# Substitutions in a nanobody against a GRAM domain-containing protein

Target, a GRAM domain-containing protein from Paenibacillus pini: MQMKTTGEILLTKPANLFRGMEAVGGKLKITGDRVIFNATRLNVQRDSLEIPMSDIQEVERRNTLRIVPNGITIKLRSGKEYRFVIKDRDQVIELIHNKIGK

Starting nanobody, numbered sequentially like the target: QVQLQESGGGTVQPGGSLKLSCSAAPEFARRTFFMGWFRQAPGQEREFVAGIFLGSDITYYADSVKGRFTISRDNAMNAVYLQMNSVKAEDTAVYYCAAVRLRRGGDPGEYKYYWGQGTQVTVSS

This is the structural model for those sequences.
């Protein structure tokens, strides 16, 4: 009996996900086929996110606060965009690009 | 209205250490996503020193202070600290605590800086 399997975790980094009027703190994880964000705060509505690599069209750099080079924007094929602050963003971008063929 | 209070400034010899503190009022701290330190020397523009993103604890340092200064925060989330080690004459400045909050509005990522009144650090040889 084979359930949905979690892919090997290739990278885990501290991150903030910008969602509405909050910058939710948590961890961003990358597997062979997904980008996963898990919020570290407990609340009634968790701010967690899972993005299949196949949904990702592009990942771009963005400076946070115009002075901190640690922001990325993940653009989905659907037109949705997710903005993160993340530690060591170049490592994250390279890994995602490798998985999506860029 | 001042929502941030700095303390810990003073005079220190080159190579010495000093610790700055900044406390935020509890209601103000609720929507803050970044706290940090900026500094301004006479005749110069205010410059970034160090900061910490709340919730993820990601830190960032200006190149001029990397390896010498450390930013940290209290788990109660009402205070941040700047440990200044191996200080140099060029560290002489007024140090401002800053908090950054996302603004209500249509533009994602729009934010507003809030400043303390500043605390003087003087490195004298």
């Amino acid at each position: 009996m084979q359930m949905k399997t979690t892919g090997e975790i290739l990278l885990t980094k501290p991150a903030n996900l910008f969602r509405g009027m909050e910058a939710v703190g948590g961890k961003l994880k990358i597997t062979g086929d997904r980008v996963i964000f898990n919020a570290t705060r407990l609340n009634v509505q968790r701010d967690s996110l899972e993005i299949p690599m196949s949904d990702i069209q592009e990942v771009e750099r963005r400076n946070t606060l115009r002075i901190v080079p640690n922001g990325i924007t993940i653009k989905l094929r659907s037109g949705k965009e997710y903005r993160f602050v993340i530690k060591d963003r170049d490592q994250v971008i390279e890994l995602i690009h490798n998985k999506i063929g860029k | 209205q001042v929502q941030l209070q700095e303390s810990g400034g003073g005079t220190v010899q080159p190579g010495g250490s000093l610790k700055l503190s900044c406390s935020a009022a509890p209601e103000f701290a609720r929507r803050t996503f970044f706290m940090g330190w900026f500094r301004q020397a006479p005749g110069q523009e205010r410059e970034f020193v160090a900061g910490i993103f709340l919730g993820s604890d990601i830190t960032y340092y200006a190149d001029s202070v990397k390896g010498r200064f450390t930013i940290s925060r209290d788990n109660a989330m009402n205070a941040v600290y700047l440990q200044m080690n191996s200080v140099k004459a060029e560290d002489t400045a007024v140090y401002y605590c800053a908090a950054v909050r996302l603004r209500r509005g249509g533009d994602p990522g729009e934010y507003k800086y809030y400043w303390g009144q500043g605390t003087q650090v003087t490195v004298s040889s």

All structures and binding outcomes here are computational predictions, not experimental measurements.

## Trial 1: phenylalanine 53 to glycine, arginine 103 to isoleucine

The starting binder is the first incumbent, the design to beat. Its Phe53 (CDR2) rests against the target's Thr64 and Val85, while Arg103 (CDR3) grazes target Met21. These substitutions are predicted to make the interface much weaker. No reliable pose emerges. Removing the ring may leave a cavity, though neither change is isolated.

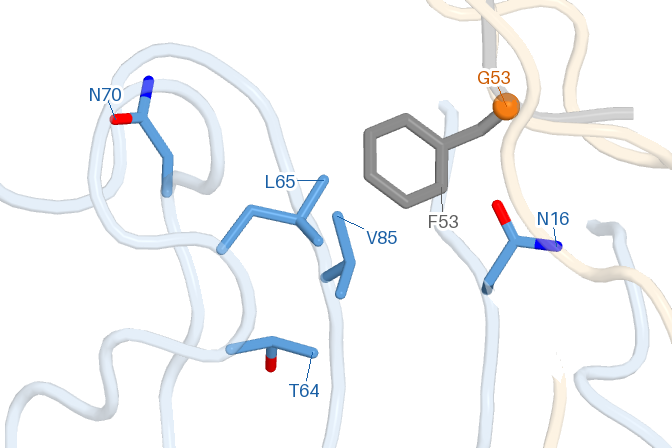
Phenylalanine 53 to glycine near target Thr64 and Val85, with the old side chain gray, the new orange and target residues blue. Throughout, dashed lines are the polar contacts of just the one model drawn; the discussion ignores those that don't recur across predictions.

## Trial 2: phenylalanine 53 to tryptophan, serine 56 to threonine, arginine 103 to glycine, tyrosine 111 to phenylalanine

Besides Phe53 and Arg103, this changes Ser56 (CDR2), which touches target Pro14 and Ala15 and hydrogen-bonds to Asn16, and Tyr111 (CDR3), which hydrogen-bonds to the backbone of target Leu65 and Arg66. Predicted affinity drops sharply. Thr56 keeps its hydrogen bond, Phe111 loses tyrosine's, and Trp53 trades target Thr64 for Leu65, Val68 and Asn70. The larger ring may fit poorly.

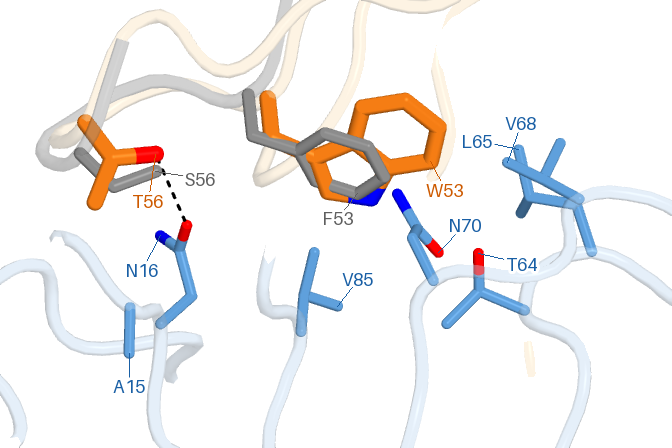
Phenylalanine 53 to tryptophan and serine 56 to threonine, with target Asn16, Leu65 and Val85.

## Trial 3: arginine 103 to leucine

Arg103 only brushes the target's Met21. The predicted change in binding is negligible, so the incumbent stays. Leucine is equally peripheral, suggesting that the charge contributes little.

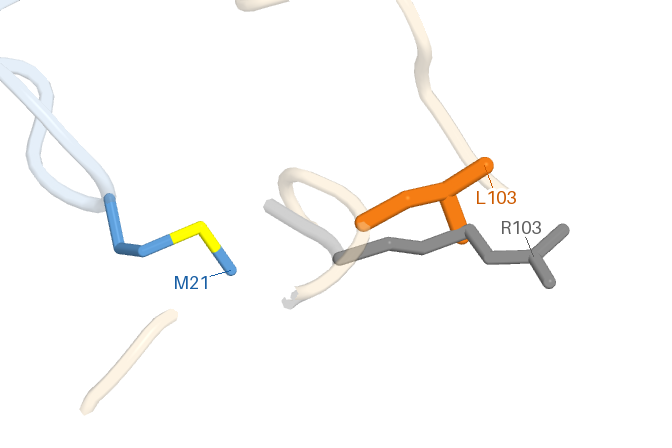
Arginine 103 to leucine beside target Met21.

## Trial 4: tyrosine 60 to methionine, leucine 102 to tryptophan

Tyr60 (CDR2) covers the target's Val68 and Pro69; Leu102 (CDR3) meets its Phe18, Met21 and Glu22. According to the prediction, this variant holds the target far less well. Trp102 adds a hydrogen bond to the Met21 backbone, but Met60 loses Pro69. Aromatic rings stack well on proline, which a flexible methionine may not replicate.

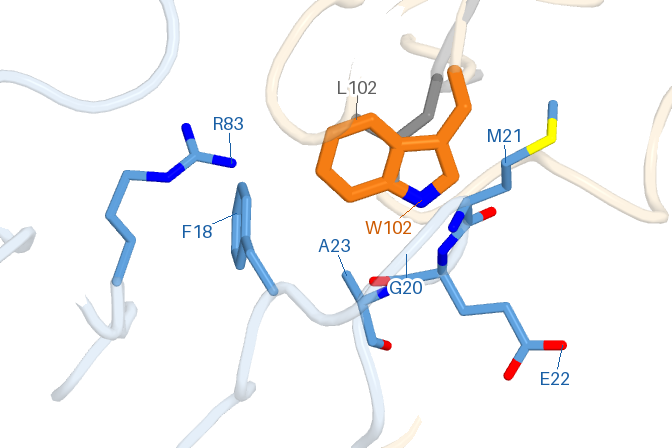
Leucine 102 to tryptophan among target Phe18, Met21 and Glu22.

## Trial 5: leucine 102 to glycine, tyrosine 111 to histidine

Leu102 lies against the target's Phe18 patch and Tyr111 against its Leu65 loop. Benchmarked against the incumbent, the variant ranks about equally for predicted binding and is not kept. Both positions lose nearly all contact, while binder Phe53 gains target Leu65. The contacts do not readily explain this tolerance.

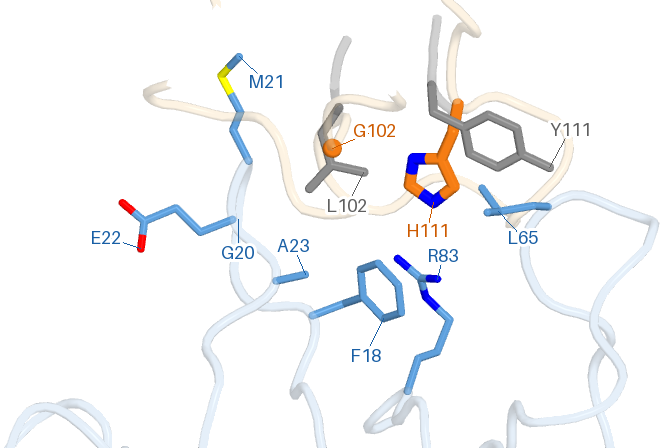
Leucine 102 to glycine and tyrosine 111 to histidine, with target Phe18, Met21 and Leu65.

## Trial 6: leucine 54 to phenylalanine, serine 56 to aspartate

In CDR2, Ser56 and the backbone of Leu54 both hydrogen-bond to the target's Asn16. Modelled binding after these substitutions is much weaker, with no dependable pose. Added bulk or a partly buried charge could disrupt this pairing.

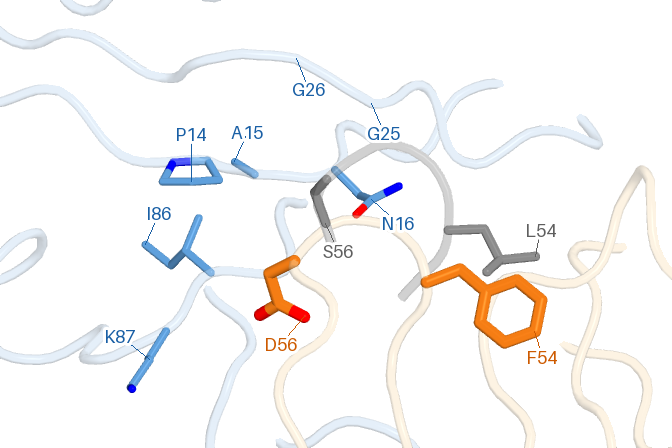
Leucine 54 to phenylalanine and serine 56 to aspartate near target Pro14, Ala15 and Asn16.

## Trial 7: glycine 109 to aspartate

Gly109 (CDR3) has no lasting target contact. With aspartate, the interface is predicted to become stronger, making this the new incumbent. Asp109 forms a salt bridge with target Arg62, and binder Phe53 gains target Asn70. The complementary charge is the likely cause.

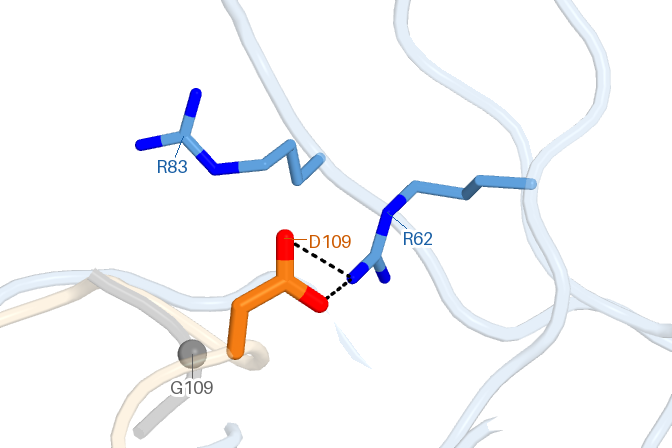
Glycine 109 to aspartate with target Arg62 and Arg83.

## Trial 8: phenylalanine 34 to leucine, leucine 54 to valine, leucine 102 to methionine, tyrosine 111 to serine

Phe34 (CDR1) and Tyr111 touch the target's Leu65, Leu54 bonds to its Asn16, and Leu102 meets its Phe18 patch. These substitutions greatly decrease predicted affinity. Val54 and Met102 preserve their contacts, but Leu34 and Ser111 leave Leu65, Tyr60 leaves Pro69, and Asp109 loses its salt bridge. New contacts elsewhere apparently cannot compensate.

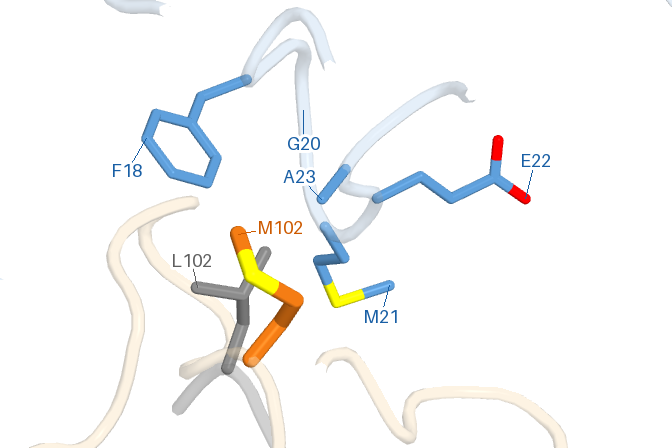
Leucine 102 to methionine among target Phe18, Met21 and Glu22.

## Trial 9: phenylalanine 28 to leucine, glycine 105 to glutamate

Phe28 (CDR1) makes no steady contact, and Gly105 (CDR3) skims the target's Gly20 and Met21. The computed effect is a gain in binding, and both substitutions enter the incumbent. Leu28 remains off the interface, while Glu105 settles against Gly20 and Met21. That packing may help, although it is not isolated.

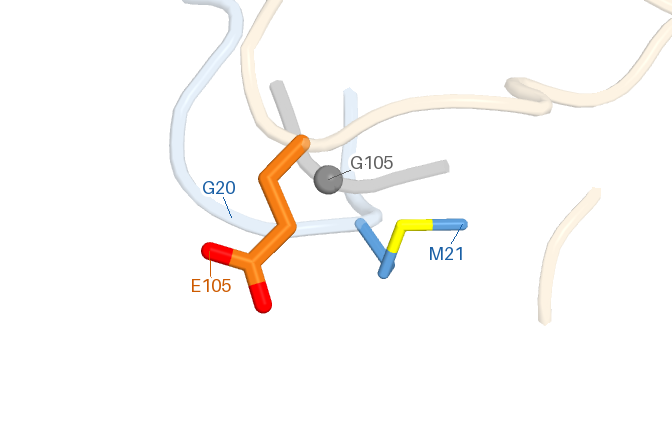
Glycine 105 to glutamate beside target Gly20 and Met21.

## Trial 10: phenylalanine 33 to tyrosine, phenylalanine 34 to proline, glycine 55 to aspartate, tyrosine 113 to asparagine

In CDR1, Phe33 touches target Phe18, Ala23 and Leu65, and Phe34 also meets Leu65. Gly55 (CDR2) lightly contacts target Gly25, Gly26 and Thr40, as Tyr113 (CDR3) does Leu65 and Ile67. The prediction has this variant holding the target less well. The pose shifts, and positions 33, 34 and 113 all abandon Leu65. New salt bridges, including Asp55 to target Arg41, seem not to replace that hydrophobic cover.

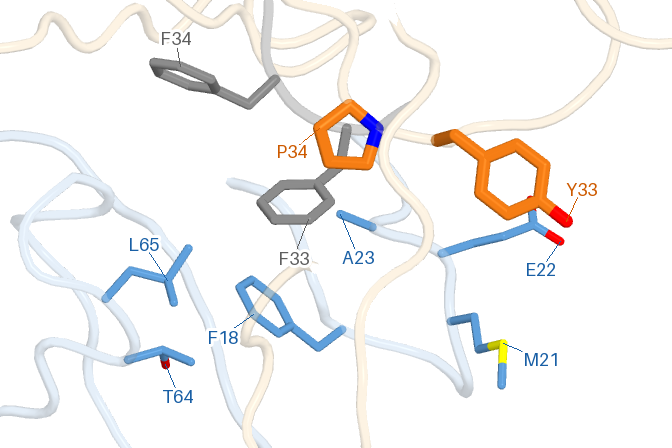
Phenylalanine 33 to tyrosine and phenylalanine 34 to proline, with target Phe18, Ala23 and Leu65.

## Trial 11: tyrosine 60 to methionine, tyrosine 111 to glutamate

Tyr60 sits on the target's Val68 and Pro69, and Tyr111 on its Leu65. The variant ranks far below the incumbent for predicted binding. Glu111 retains Leu65 and hydrogen-bonds to its backbone, but Met60 again loses Pro69. The repetition casts suspicion on methionine, though it never appears alone.

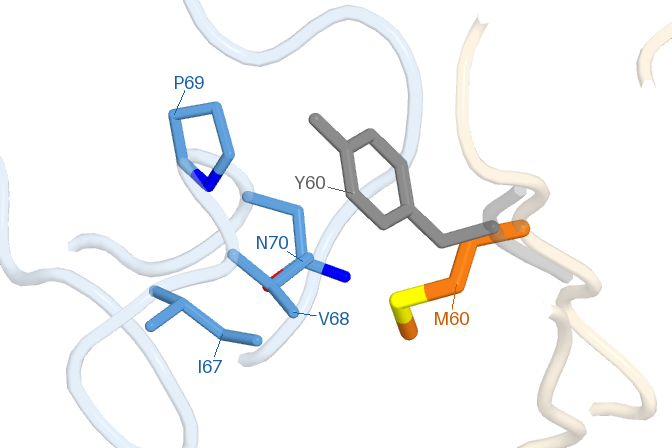
Tyrosine 60 to methionine near target Val68 and Pro69.

## Trial 12: threonine 32 to valine, leucine 54 to proline, valine 100 to alanine, tyrosine 113 to phenylalanine

Thr32 (CDR1) has no stable contact, and Leu54 bonds to target Asn16. Val100 (CDR3) presses on target Leu65, which Tyr113 only grazes. Predicted binding is stronger, and all four substitutions are carried forward. Val32 stays clear of the target and Pro54 keeps the backbone bond, perhaps stiffening CDR2. Ala100 recedes from Leu65 as Phe113 moves against it, possibly improving the fit.

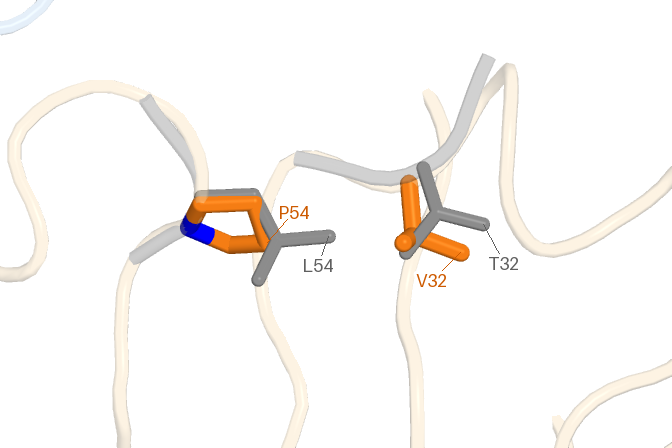
Leucine 54 to proline and threonine 32 to valine, with no target residue near enough to draw.

## Trial 13: phenylalanine 34 to tryptophan, glycine 55 to proline, proline 108 to histidine, aspartate 109 to isoleucine

Phe34 touches target Leu65, and Gly55 skims Asn16, Gly25 and Thr40. Pro108 (CDR3) nestles against target Phe18, Arg62 and Arg83, while Asp109 now only brushes Arg62 and nearby residues. The modelled interface becomes much weaker. Trp34 keeps Leu65, but His108 disengages and Ile109 moves to target Gly20 and Met21. Pro55 meets target Ala23 through Gly25 as Ser56 leaves Pro14 and Ala15. Both loops may be distorted.

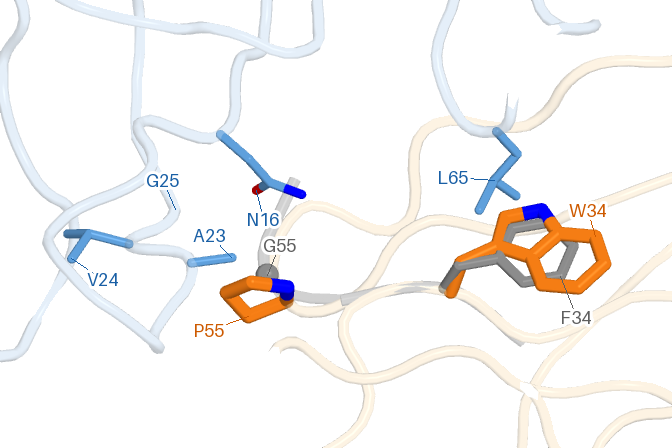
Glycine 55 to proline and phenylalanine 34 to tryptophan, with target Ala23, Gly25 and Leu65.

## Trial 14: phenylalanine 113 to tyrosine

Phe113 lies against the target's Leu65. Restoring tyrosine leaves predicted affinity essentially unchanged, so phenylalanine stays. Either ring reaches Leu65, suggesting that the gain in trial 12 owes more to the other substitutions.

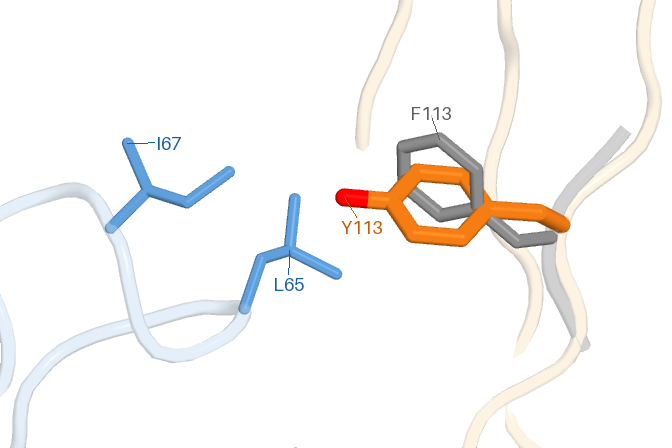
Phenylalanine 113 to tyrosine beside target Leu65 and Ile67.

## Trial 15: glycine 106 to threonine, tyrosine 111 to leucine

The backbone of Gly106 (CDR3) hydrogen-bonds to target Gly20 and Arg83; Tyr111 touches target Leu65 and bonds to Arg66. The computed change in binding is a large decrease. Thr106 keeps its backbone bonds, while Leu111 loses the Arg66 bond and neighbouring contacts loosen. Since histidine is tolerated at 111 in trial 5, strain from replacing glycine may contribute.

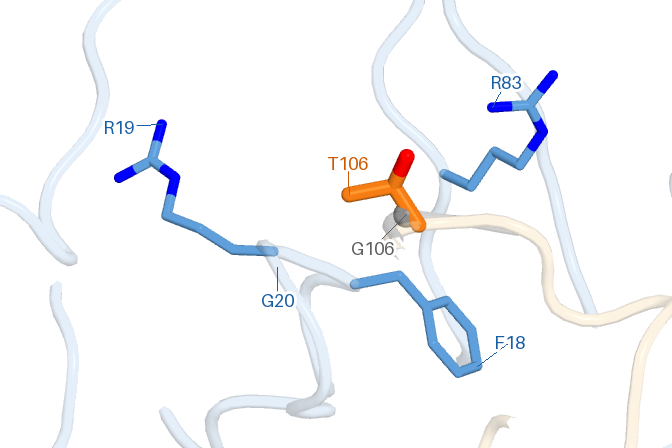
Glycine 106 to threonine near target Arg19, Gly20 and Arg83.

## Trial 16: glutamate 105 to isoleucine

Glu105 rests on the target's Gly20 and Met21. Isoleucine is predicted to hold the target about equally well, and the incumbent stays. The same contacts persist, suggesting that packing matters more here than charge.

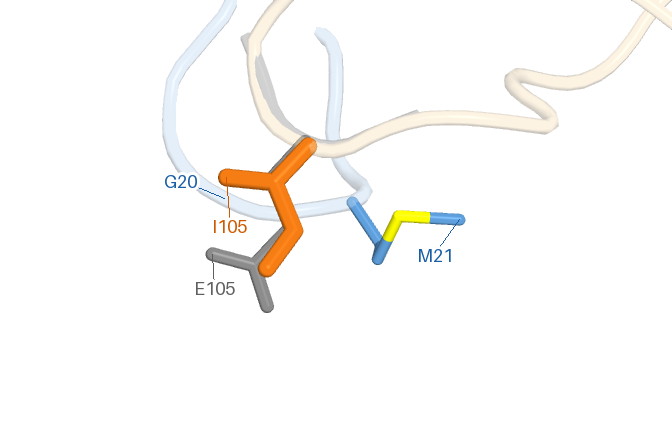
Glutamate 105 to isoleucine beside target Gly20 and Met21.

## The final design

The best design comes from trial 12 and carries Leu28, Val32, Pro54, Ala100, Glu105, Asp109 and Phe113. Its interface is modelled with confidence, and its predicted binding far exceeds that of the starting nanobody.

Final sequence: QVQLQESGGGTVQPGGSLKLSCSAAPELARRVFFMGWFRQAPGQEREFVAGIFPGSDITYYADSVKGRFTISRDNAMNAVYLQMNSVKAEDTAVYYCAAARLRREGDPDEYKFYWGQGTQVTVSS

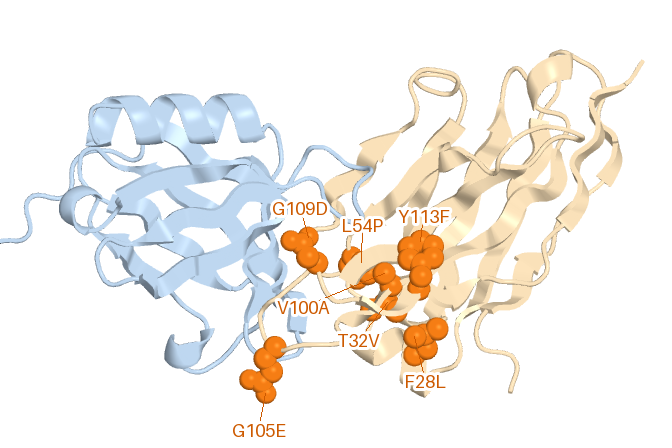
The final complex, with the target pale blue, the binder pale orange and side chains that differ from the start as orange spheres.

## What this target wants

The predictions favor hydrophobic cover for the target's loop from Thr64 to Asn70. Binder Phe33, Phe34, Tyr111 and an aromatic residue at 113 surround Leu65, framework Phe38 and Phe48 meet Ile67, and Tyr60 covers Val68 and Pro69. Phe53 links this loop to target Val85, which Ile58 also touches.

Around that core, they favor a small polar Ser56 and the backbone at 54 facing target Asn16. In CDR3, they favor Gly106 and Pro108 near target Arg83, and a side chain at 105, charged or not, against Gly20 and Met21. Aspartate at 109 improves predicted binding, although its salt bridge to Arg62 does not persist in the final model. Positions 102 and 103 show some tolerance.

The predictions disfavor replacing Phe34, Phe53 or Tyr60, altering Gly55, Ser56 or Gly106, and trading cover of Leu65 for salt bridges. Because these warnings come from combined substitutions, the blame on any single position remains an inference.